# Design review: an antibody Fv against a Selenomonadales cytotoxin

Target, a cytotoxin from Selenomonadales (possibly one domain of it): MPKISRSDKFIKELRKLVGKGVLTIEQVEKFLRLIEENPRHPSLRIKKIQGTADIFEASVNMSVRVSFQYIKPDTVYLRNIGEHDMTLKRP

Starting Fv: VH: QVQLVESGGVVVQPGGSLRLSCAASGFTFSSYIMHWVRQAPGKGLEWVSLITRNGDYKHYSDSVKGRFTISRDNSKNSLYLQMNSLRTEDTALYYCAKDTVLDDTGNPGLAWGQGTLVTVSS VL: QSVLTQPPSASGTPGQRVTISCSGSSAKLELNLVNWYQHLPGTAPKLLIYSANQRASGVPDRFSGSKSGTSASLAISGLQSEDEADYYCAAPHDLLVDVFGGGTKLTVL

Structure prediction before any mutation:
Amino acid sequence: MPKISRSDKFIKELRKLVGKGVLTIEQVEKFLRLIEENPRHPSLRIKKIQGTADIFEASVNMSVRVSFQYIKPDTVYLRNIGEHDMTLKRP
Amino acid sequence: QVQLVESGGVVVQPGGSLRLSCAASGFTFSSYIMHWVRQAPGKGLEWVSLITRNGDYKHYSDSVKGRFTISRDNSKNSLYLQMNSLRTEDTALYYCAKDTVLDDTGNPGLAWGQGTLVTVSS
Amino acid sequence: QSVLTQPPSASGTPGQRVTISCSGSSAKLELNLVNWYQHLPGTAPKLLIYSANQRASGVPDRFSGSKSGTSASLAISGLQSEDEADYYCAAPHDLLVDVFGGGTKLTVL
């Protein structure tokens, strides 16, 4: 199972999204559990972000995306979270 | 100036119910996550509950889950805490707090009221 | 058991530098985002430091914060009698939910 690490930006933006009502804590908890236990689950819709060497995108819900990196040997580093086009502009 | 004024704290018997209110002014109340935080006599601060800006999502500490309900009325700039099945360990000064995560100043934290005292005793 | 541990008391004389520690015991704890609150009895708690080392607006520069490893610290230089208060650290533990330290009662001798 991978270790999950989170940037300060991820935490700050996550709190904003919950405050706006576009994201619930339950959705974040489910996302984190899937990343740890079943990262190949289809609902994550993992894909590489074009124009980056090693930054990937996953879905939390229909409108919210997380950008992340794999850090050897065993870490997933969550970089940013935002509504659909925001993570592509600021991976 | 942000102002949060809690009210409704009284002496109540174990098993009883009580509703706390918090009147907000000096900011756009409907734009912010709101919290309840409490402090038992001689103890530290304990986070109790939060509610999102439109009330879609509510979260509770394990110590109050199932017994307390947070709510808000954005048209009245008011936050509420319905407390049921009260226990002596619920005795505390209860603070209403505004989450500052959306403030333009970048000061992530809480802005607090003065608190209202709830005493649960026989 | 507290996730954030503070000494229950601290003391100093006017003009001294005092440091209050805040130690984390959980991997979920985000010490980069530690806030420090000053609580004068009978008043609302007041934010002093956010994001470990940033002073809130209006807070004197004799208050400072730092972190190292699994620990955060509040330092008060040039200690004054009005600094006598309770001090709490708080940090995100589970996303939106902050945990608080047990508090440190600072006495100015």

The site is mostly helical. In the starting complex, the light chain covers target Asp8, Ile11 and a hydrophobic patch that includes Leu14, Val28 and Leu32. The heavy chain lies against target Lys16, Val18, Gly19, Lys20 and Ile25, and the two chains meet over target Arg15.

Numbering runs sequentially along each chain and follows no antibody scheme. All structures and binding outcomes here are computed predictions, not measurements.

## The CDR3 loops and their neighbours around target Arg15

The first mutant combines light L33I, S51F, P92K and L96I. In the starting design, which serves as the current lead, light Leu33 rests on target Asp8 and Ile11, and light Ser51 grazes Lys12. Light Pro92 and Leu96 both meet target Arg15, with the leucine also reaching Val18 and Ile25.

With these mutations in place, the target is predicted to be engaged worse than by the current lead. No reliable pose emerges. A lysine beside target Arg15 could be repelled, but its effect cannot be separated from the others.

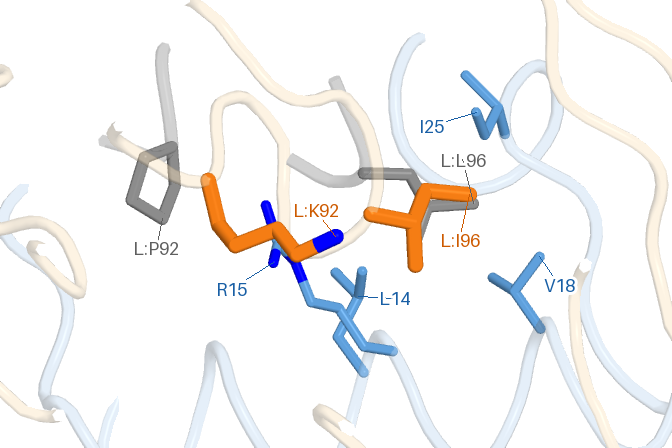
Light L96I and P92K are laid onto the earlier pose near target Leu14, Arg15, Val18 and Ile25, with old side chains gray, new ones orange and target residues blue. Here and below, any dashes link polar atoms that lie close in one sampled model; the description keeps to bonds found in a majority of the models.

Heavy R53M comes with light V97P and D98P. Heavy Arg53 lies against target Lys20 and hydrogen bonds to its backbone, while light Val97 brushes target Arg15 and light Asp98 forms a salt bridge with it. In silico, the set should leave affinity about where it is, and it is not adopted. The pose is too uncertain to explain why removing a salt bridge carries no clear net cost.

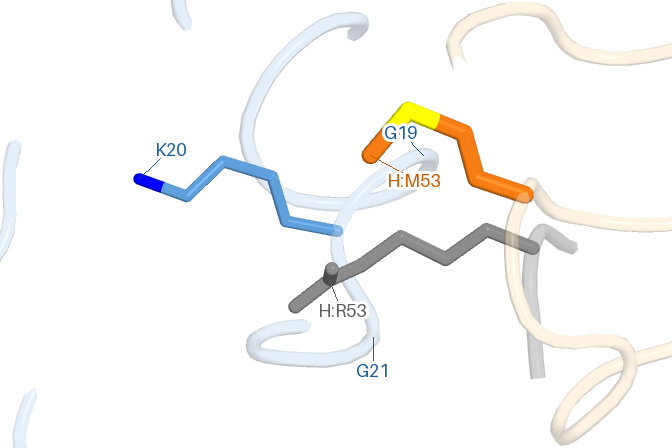
Heavy R53M is shown beside target Gly19, Lys20 and Gly21.

The next mutant joins heavy V101A to light L33F and L96N. Heavy Val101 touches target Arg15, light Leu33 covers Asp8 and Ile11, and light Leu96 contacts Arg15, Val18 and Ile25. With this combination, predicted binding suffers, and the lead stands. There is no dependable structure, though a polar asparagine among hydrophobic neighbours is one plausible cause, as are the size changes at the other two positions.

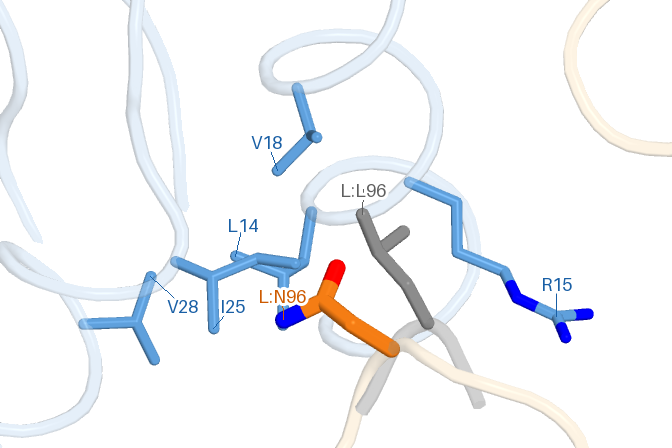
Light L96N is shown among target Leu14, Arg15, Val18, Ile25 and Val28.

Light H93D, on its own, replaces a CDR-L3 histidine that has no persistent contact with the target. The predicted effect is that binding gets weaker, so the lead is unchanged. The mutant cannot be placed with confidence, and the contacts offer no explanation.

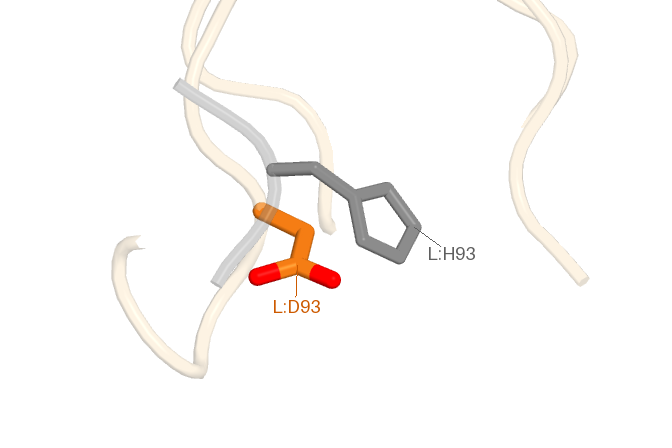
Light H93D is shown with no target residue close enough to draw.

Light H93D then appears alongside light P92V and heavy P108T. Of the original residues, only light Pro92 holds a steady contact, with target Arg15. Together, the mutations are predicted to make the Fv bind better, and this mutant becomes the current lead.

Light Val92 reaches target Ile11 as well as Arg15, heavy Thr108 meets target Lys12, and light Asp93 makes no lasting contact. Nearby, light Asn32 gains contact with target Ile11 and a hydrogen bond to the Arg6 backbone, and light Asp94 settles against Arg6. Since H93D alone is unfavorable, the gain probably depends on one or both proline replacements, which may let the loops fit the helix more closely.

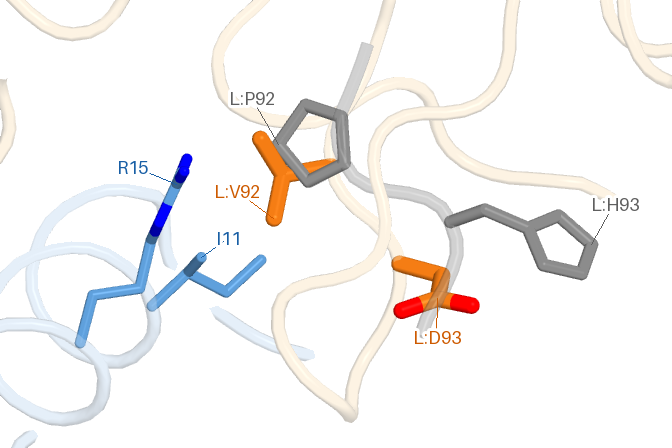
Light P92V and H93D are shown with target Ile11 and Arg15.

Heavy L50Y, V101A and G106P follow. Heavy Leu50 skims target Ile25, heavy Val101 sits on Arg15 in the starting complex, and the backbone of heavy Gly106 hydrogen bonds to Lys12. This mutant shows reduced predicted binding and is set aside. No trustworthy pose is available. Proline may disallow the backbone shape that bond needs, although either companion mutation could also be responsible.

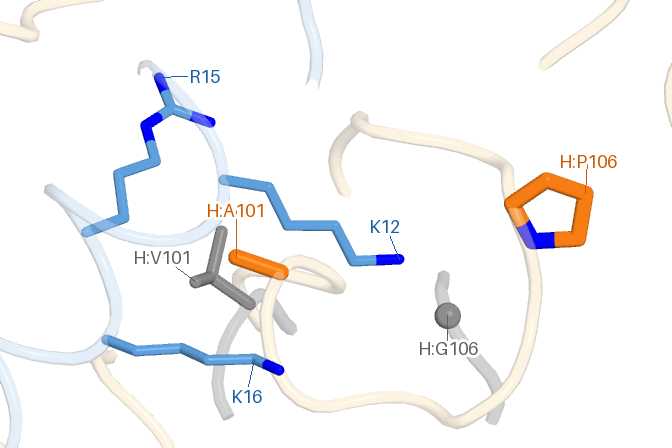
Heavy V101A and G106P are shown near target Lys12, Arg15 and Lys16.

## The CDR-H2 and CDR-L1 flanks

Heavy R53Y replaces an arginine that lies over target Gly19 and Lys20. With tyrosine in place, the target is predicted to be engaged about as well as by the current lead, which keeps its arginine. The ring preserves both contacts and adds target Gly21. This suggests that covering the end of the helix matters more here than carrying a positive charge.

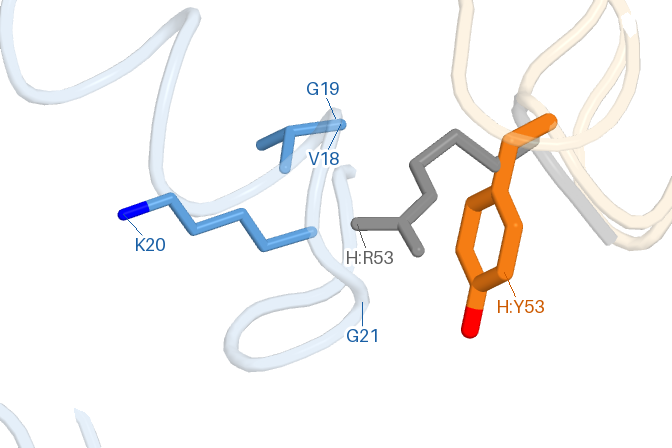
Heavy R53Y is shown with target Val18, Gly19, Lys20 and Gly21.

Heavy Y57Q changes a tyrosine resting on target Thr24, Ile25 and Glu26. In silico, it should raise affinity, and it is carried into the lead. The glutamine stays against target Thr24 and hydrogen bonds to the backbone of Leu23 and Ile25. The likely benefit is that its amide satisfies main-chain groups in a stretch where the ring, in that pose, offers only packing.

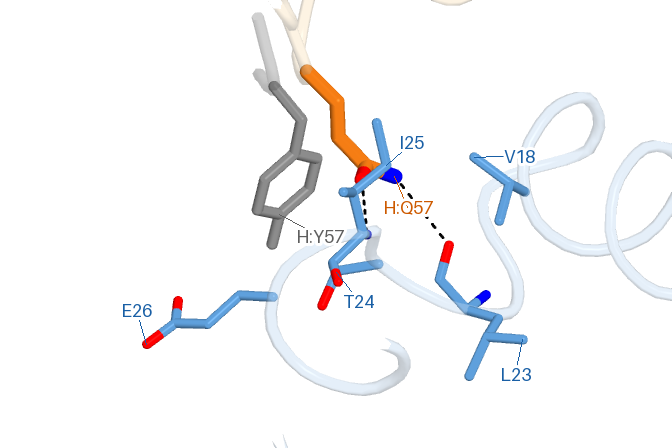
Heavy Y57Q is shown with target Val18, Leu23, Thr24, Ile25 and Glu26.

Heavy Q57S is combined with light E30N and D94W. Heavy Gln57 holds the backbone bonds just described, light Glu30 hydrogen bonds to target Ser5, and light Asp94 touches target Leu32 and forms a salt bridge with Arg6. Here predicted binding suffers badly, and none of the mutations is kept.

Heavy Ser57 retains only the contact with target Thr24, probably being too short for the backbone bonds. Light Asn30 bonds to target Asp8 instead, and light Trp94 lies on Ile4 and Leu32 with no charge to offer Arg6. The bonds from heavy Gly106 to target Lys12 and from light Asn32 to Arg6 also go. Polar losses on both flanks plausibly add up.

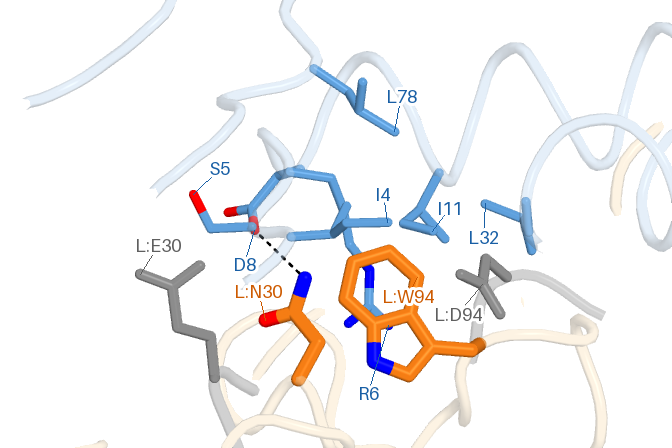
Light D94W and E30N are shown with target residues including Ile4, Ser5, Arg6, Asp8 and Leu32.

Another mutant carries heavy L50S and L102I with light N32S. Heavy Leu50 has no stable contact in the lead, while heavy Leu102 spans target Lys16, Gly19 and Lys20. Light Asn32 touches target Ile11 and hydrogen bonds to Asp8 and the Arg6 backbone. Binding is predicted to get much weaker, so the lead stays. Serine may be unable to bridge the asparagine's partners, but without a credible pose or single mutants this remains a guess.

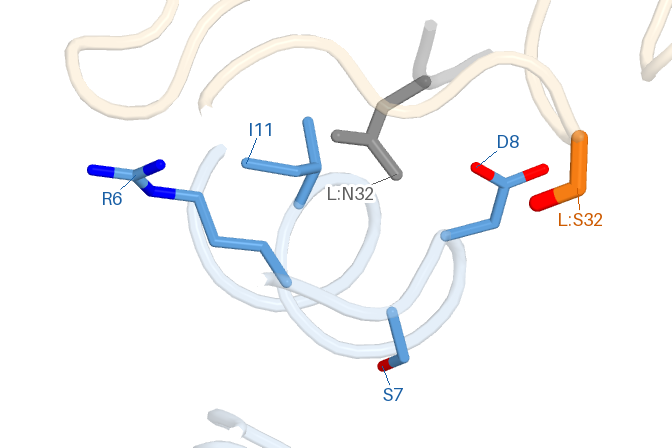
Light N32S is laid onto the earlier pose beside target Arg6, Ser7, Asp8 and Ile11.

Heavy I33Q, T52I, R53Y and Q57Y arrive together. Heavy Ile33 touches target Gly19, and heavy Thr52 touches Val18. Heavy Arg53 bonds to the target backbone at Gly19 and Lys20, as heavy Gln57 does at Leu23 and Ile25. The set is predicted to make the Fv bind better, and all four mutations enter the current lead.

Heavy Ile52 covers target Val18 and Gly19, which heavy Gln33 only grazes, and heavy Tyr53 leans on Lys20. The restored heavy Tyr57 contacts target Val18, Thr24 and Glu26, and now hydrogen bonds to Glu26 and the Ile25 backbone. Heavy His59 also bonds to Glu26, though heavy Leu102 leaves target Gly19 and light Leu96 leaves Arg15. The new neighbours may let Tyr57 both pack and bond, but no single mutation can take the credit.

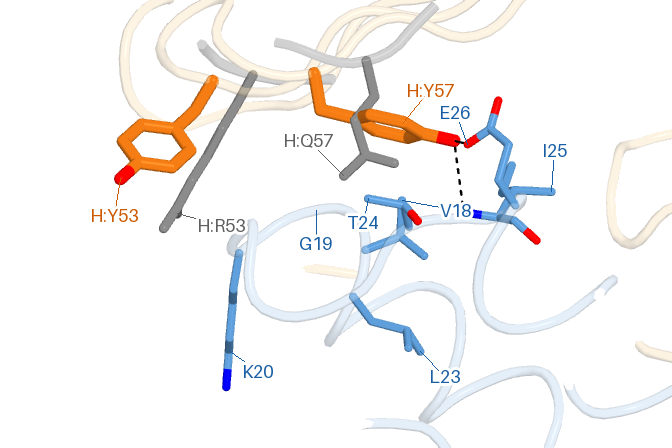
Heavy Q57Y and R53Y are shown with target residues including Val18, Lys20, Thr24, Ile25 and Glu26.

The reversions heavy I52T and T108P are paired with light E30I and L95D. Heavy Ile52 covers target Val18 and Gly19, and heavy Thr108 meets Lys12. Light Glu30 bonds to target Ser5 and the Arg6 backbone, while light Leu95 just reaches Ile25 and Glu29. The mutant shows greatly reduced predicted binding and is dropped.

The pose shifts. Heavy Thr52 only skims the isoleucine's partners, heavy Pro108 touches target Lys12 and Arg15, and light Ile30 grazes Asp8 and Ile11. Light Asp95 sits near the like charge of target Glu29, and the backbone bonds involving heavy Gly106 and light Asn32 disappear. Repulsion, looser packing and lost hydrogen bonds could all contribute.

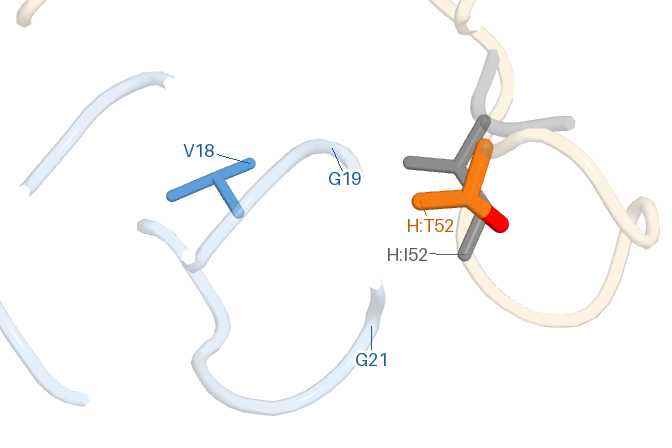
Heavy I52T is shown beside target Val18, Gly19 and Gly21.

## The light-chain loops

Light K28N alters a CDR-L1 lysine with no steady target contact. With it in place, the target is predicted to be engaged far worse than by the current lead, so the lysine stays. The asparagine makes no steady contact either. Light Glu30 loses target Ser5 and heavy His59 loses its bond to Glu26, while some packing is gained elsewhere. An indirect effect on loop shape is possible, but the contacts do not explain so large a drop.

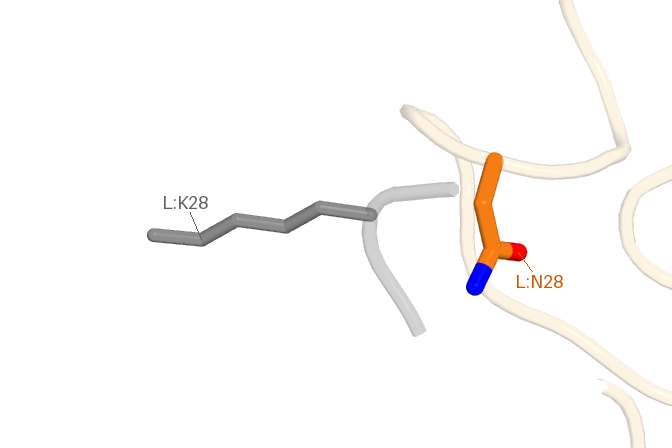
Light K28N is shown with the old binder laid onto the new pose and no target residue close enough to draw.

Light L95D is next taken alone, replacing the leucine that brushes target Ile25 and Glu29. In silico, it should lower affinity sharply, and it is not kept. The aspartate again lies near target Glu29. Heavy Ile52 loses target Val18, heavy Gly106 loses its bond to Lys12, and heavy Thr108 trades Lys12 for Arg15. Repulsion between the carboxylates probably unsettles the wider interface, so even a glancing position can be sensitive to charge.

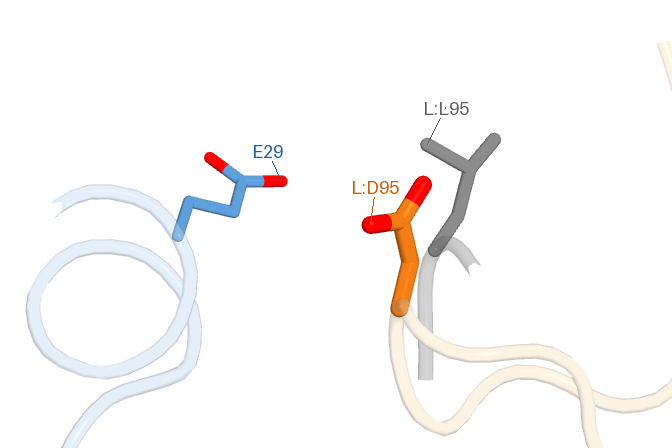
Light L95D is shown next to target Glu29.

Light L96V shortens a leucine that now sits on target Leu14, Val28 and Leu32. Predicted binding is essentially unaffected, and the lead retains leucine. The valine touches target Leu14 and Arg15, while heavy Tyr57 gains packing against Ile25 and light Leu95 against Glu29. These small adjustments seem to offset the shorter reach.

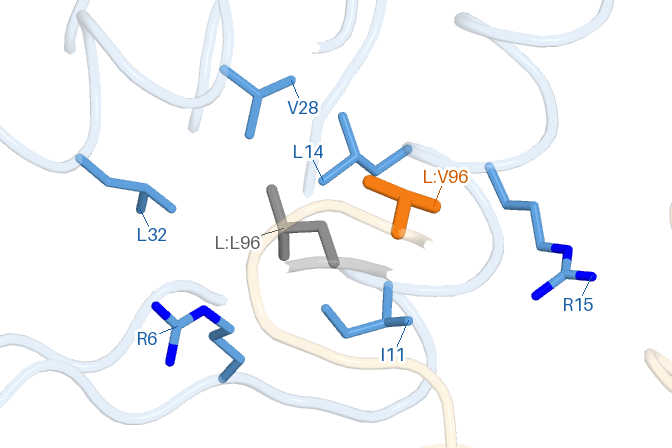
Light L96V is shown among target residues including Leu14, Arg15, Val28 and Leu32.

Light V92G removes the side chain that meets target Ile11. The expected effect is that binding gets weaker, and valine remains. Glycine has no stable contact. Although light Leu96 picks up target Arg15, heavy Ile52 loses Val18, heavy Val101 loses Lys16 and heavy Gly106 loses its bond to Lys12. Valine probably supplies both hydrophobic packing and some stiffness in the loop.

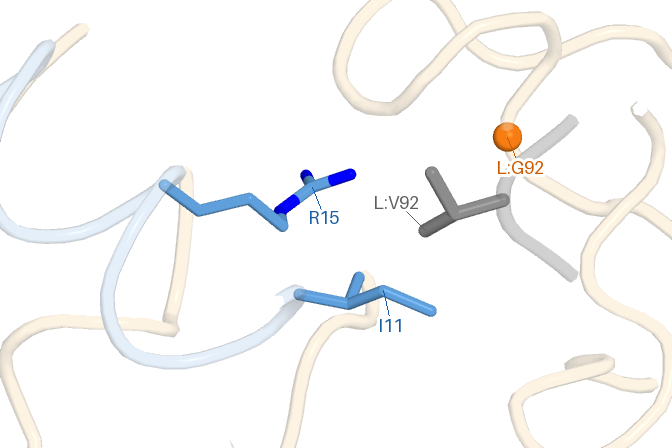
Light V92G is shown with target Ile11 and Arg15.

## CDR-H2 at target Lys20

Heavy Y53H puts a smaller ring where tyrosine leans on target Lys20. It is predicted to make the Fv bind worse, and the lead keeps tyrosine. Histidine hydrogen bonds to the backbone of target Gly19 but gives up the packing against Lys20. Arginine and tyrosine both provide that packing, which suggests it is worth more than the new bond.

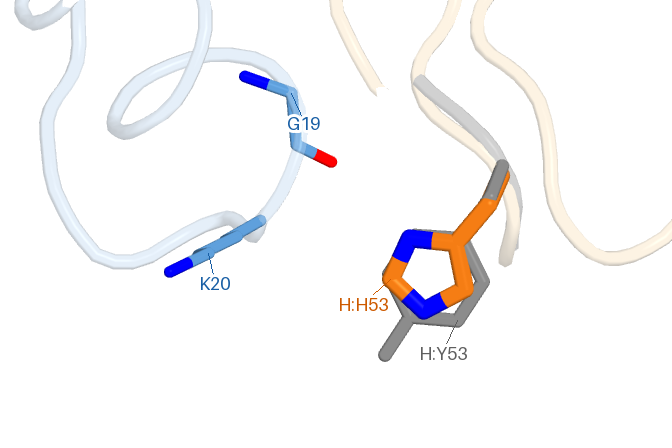
Heavy Y53H is shown beside target Gly19 and Lys20.

## The whole interface

The best design is the lead formed by heavy I33Q, T52I, R53Y and Q57Y, and it is predicted to bind far better than the start. Its net mutations are heavy I33Q, T52I, R53Y and P108T, with light P92V and H93D. Confidence in its modelled interface is moderate.

Final Fv: VH: QVQLVESGGVVVQPGGSLRLSCAASGFTFSSYQMHWVRQAPGKGLEWVSLIIYNGDYKHYSDSVKGRFTISRDNSKNSLYLQMNSLRTEDTALYYCAKDTVLDDTGNTGLAWGQGTLVTVSS VL: QSVLTQPPSASGTPGQRVTISCSGSSAKLELNLVNWYQHLPGTAPKLLIYSANQRASGVPDRFSGSKSGTSASLAISGLQSEDEADYYCAAVDDLLVDVFGGGTKLTVL

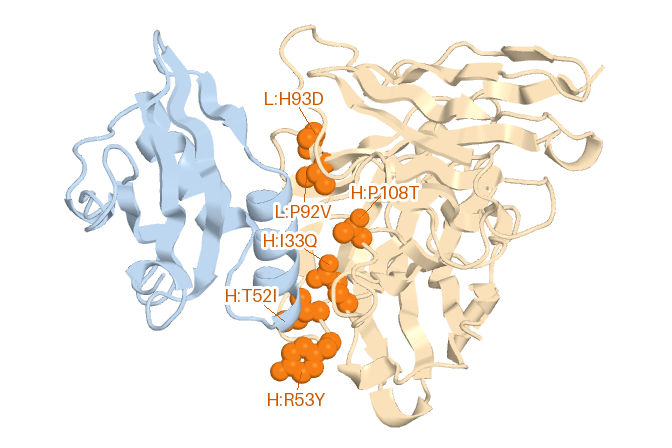
The final complex is shown with the target pale blue, the binder pale orange and side chains that differ from the start as orange spheres.

At the centre of the site, the predictions favor aliphatic packing bordered by acids. Light Val92 and Leu33 cover target Ile11, leucine or valine at light 96 meets Leu14, and heavy Val101 and Leu102 lie along Lys16. Heavy Asp99 and light Asp98 pair with target Arg15, although the light-chain salt bridge may be dispensable. Heavy Gly106 and Thr108 hold target Lys12.

On the light-chain flank, they favor polar side chains, with light Glu30, Asn32, Asp94 and framework Lys67 facing target Ser5, Arg6 and Asp8. On the heavy-chain flank, the favored design has a hydrophobic residue at heavy 52 over target Val18 and a long or large side chain at heavy 53 against Lys20. Heavy 57 is predicted to do best when it hydrogen bonds to the target backbone at Ile25, through glutamine or tyrosine depending on its neighbours.

The clearest things to avoid are an acid at light 95 beside target Glu29, glycine at light 92, histidine at heavy 53 and, for unclear reasons, asparagine at light 28. The predictions also disfavor combinations that strip the light chain's polar contacts, though those positions are untested singly.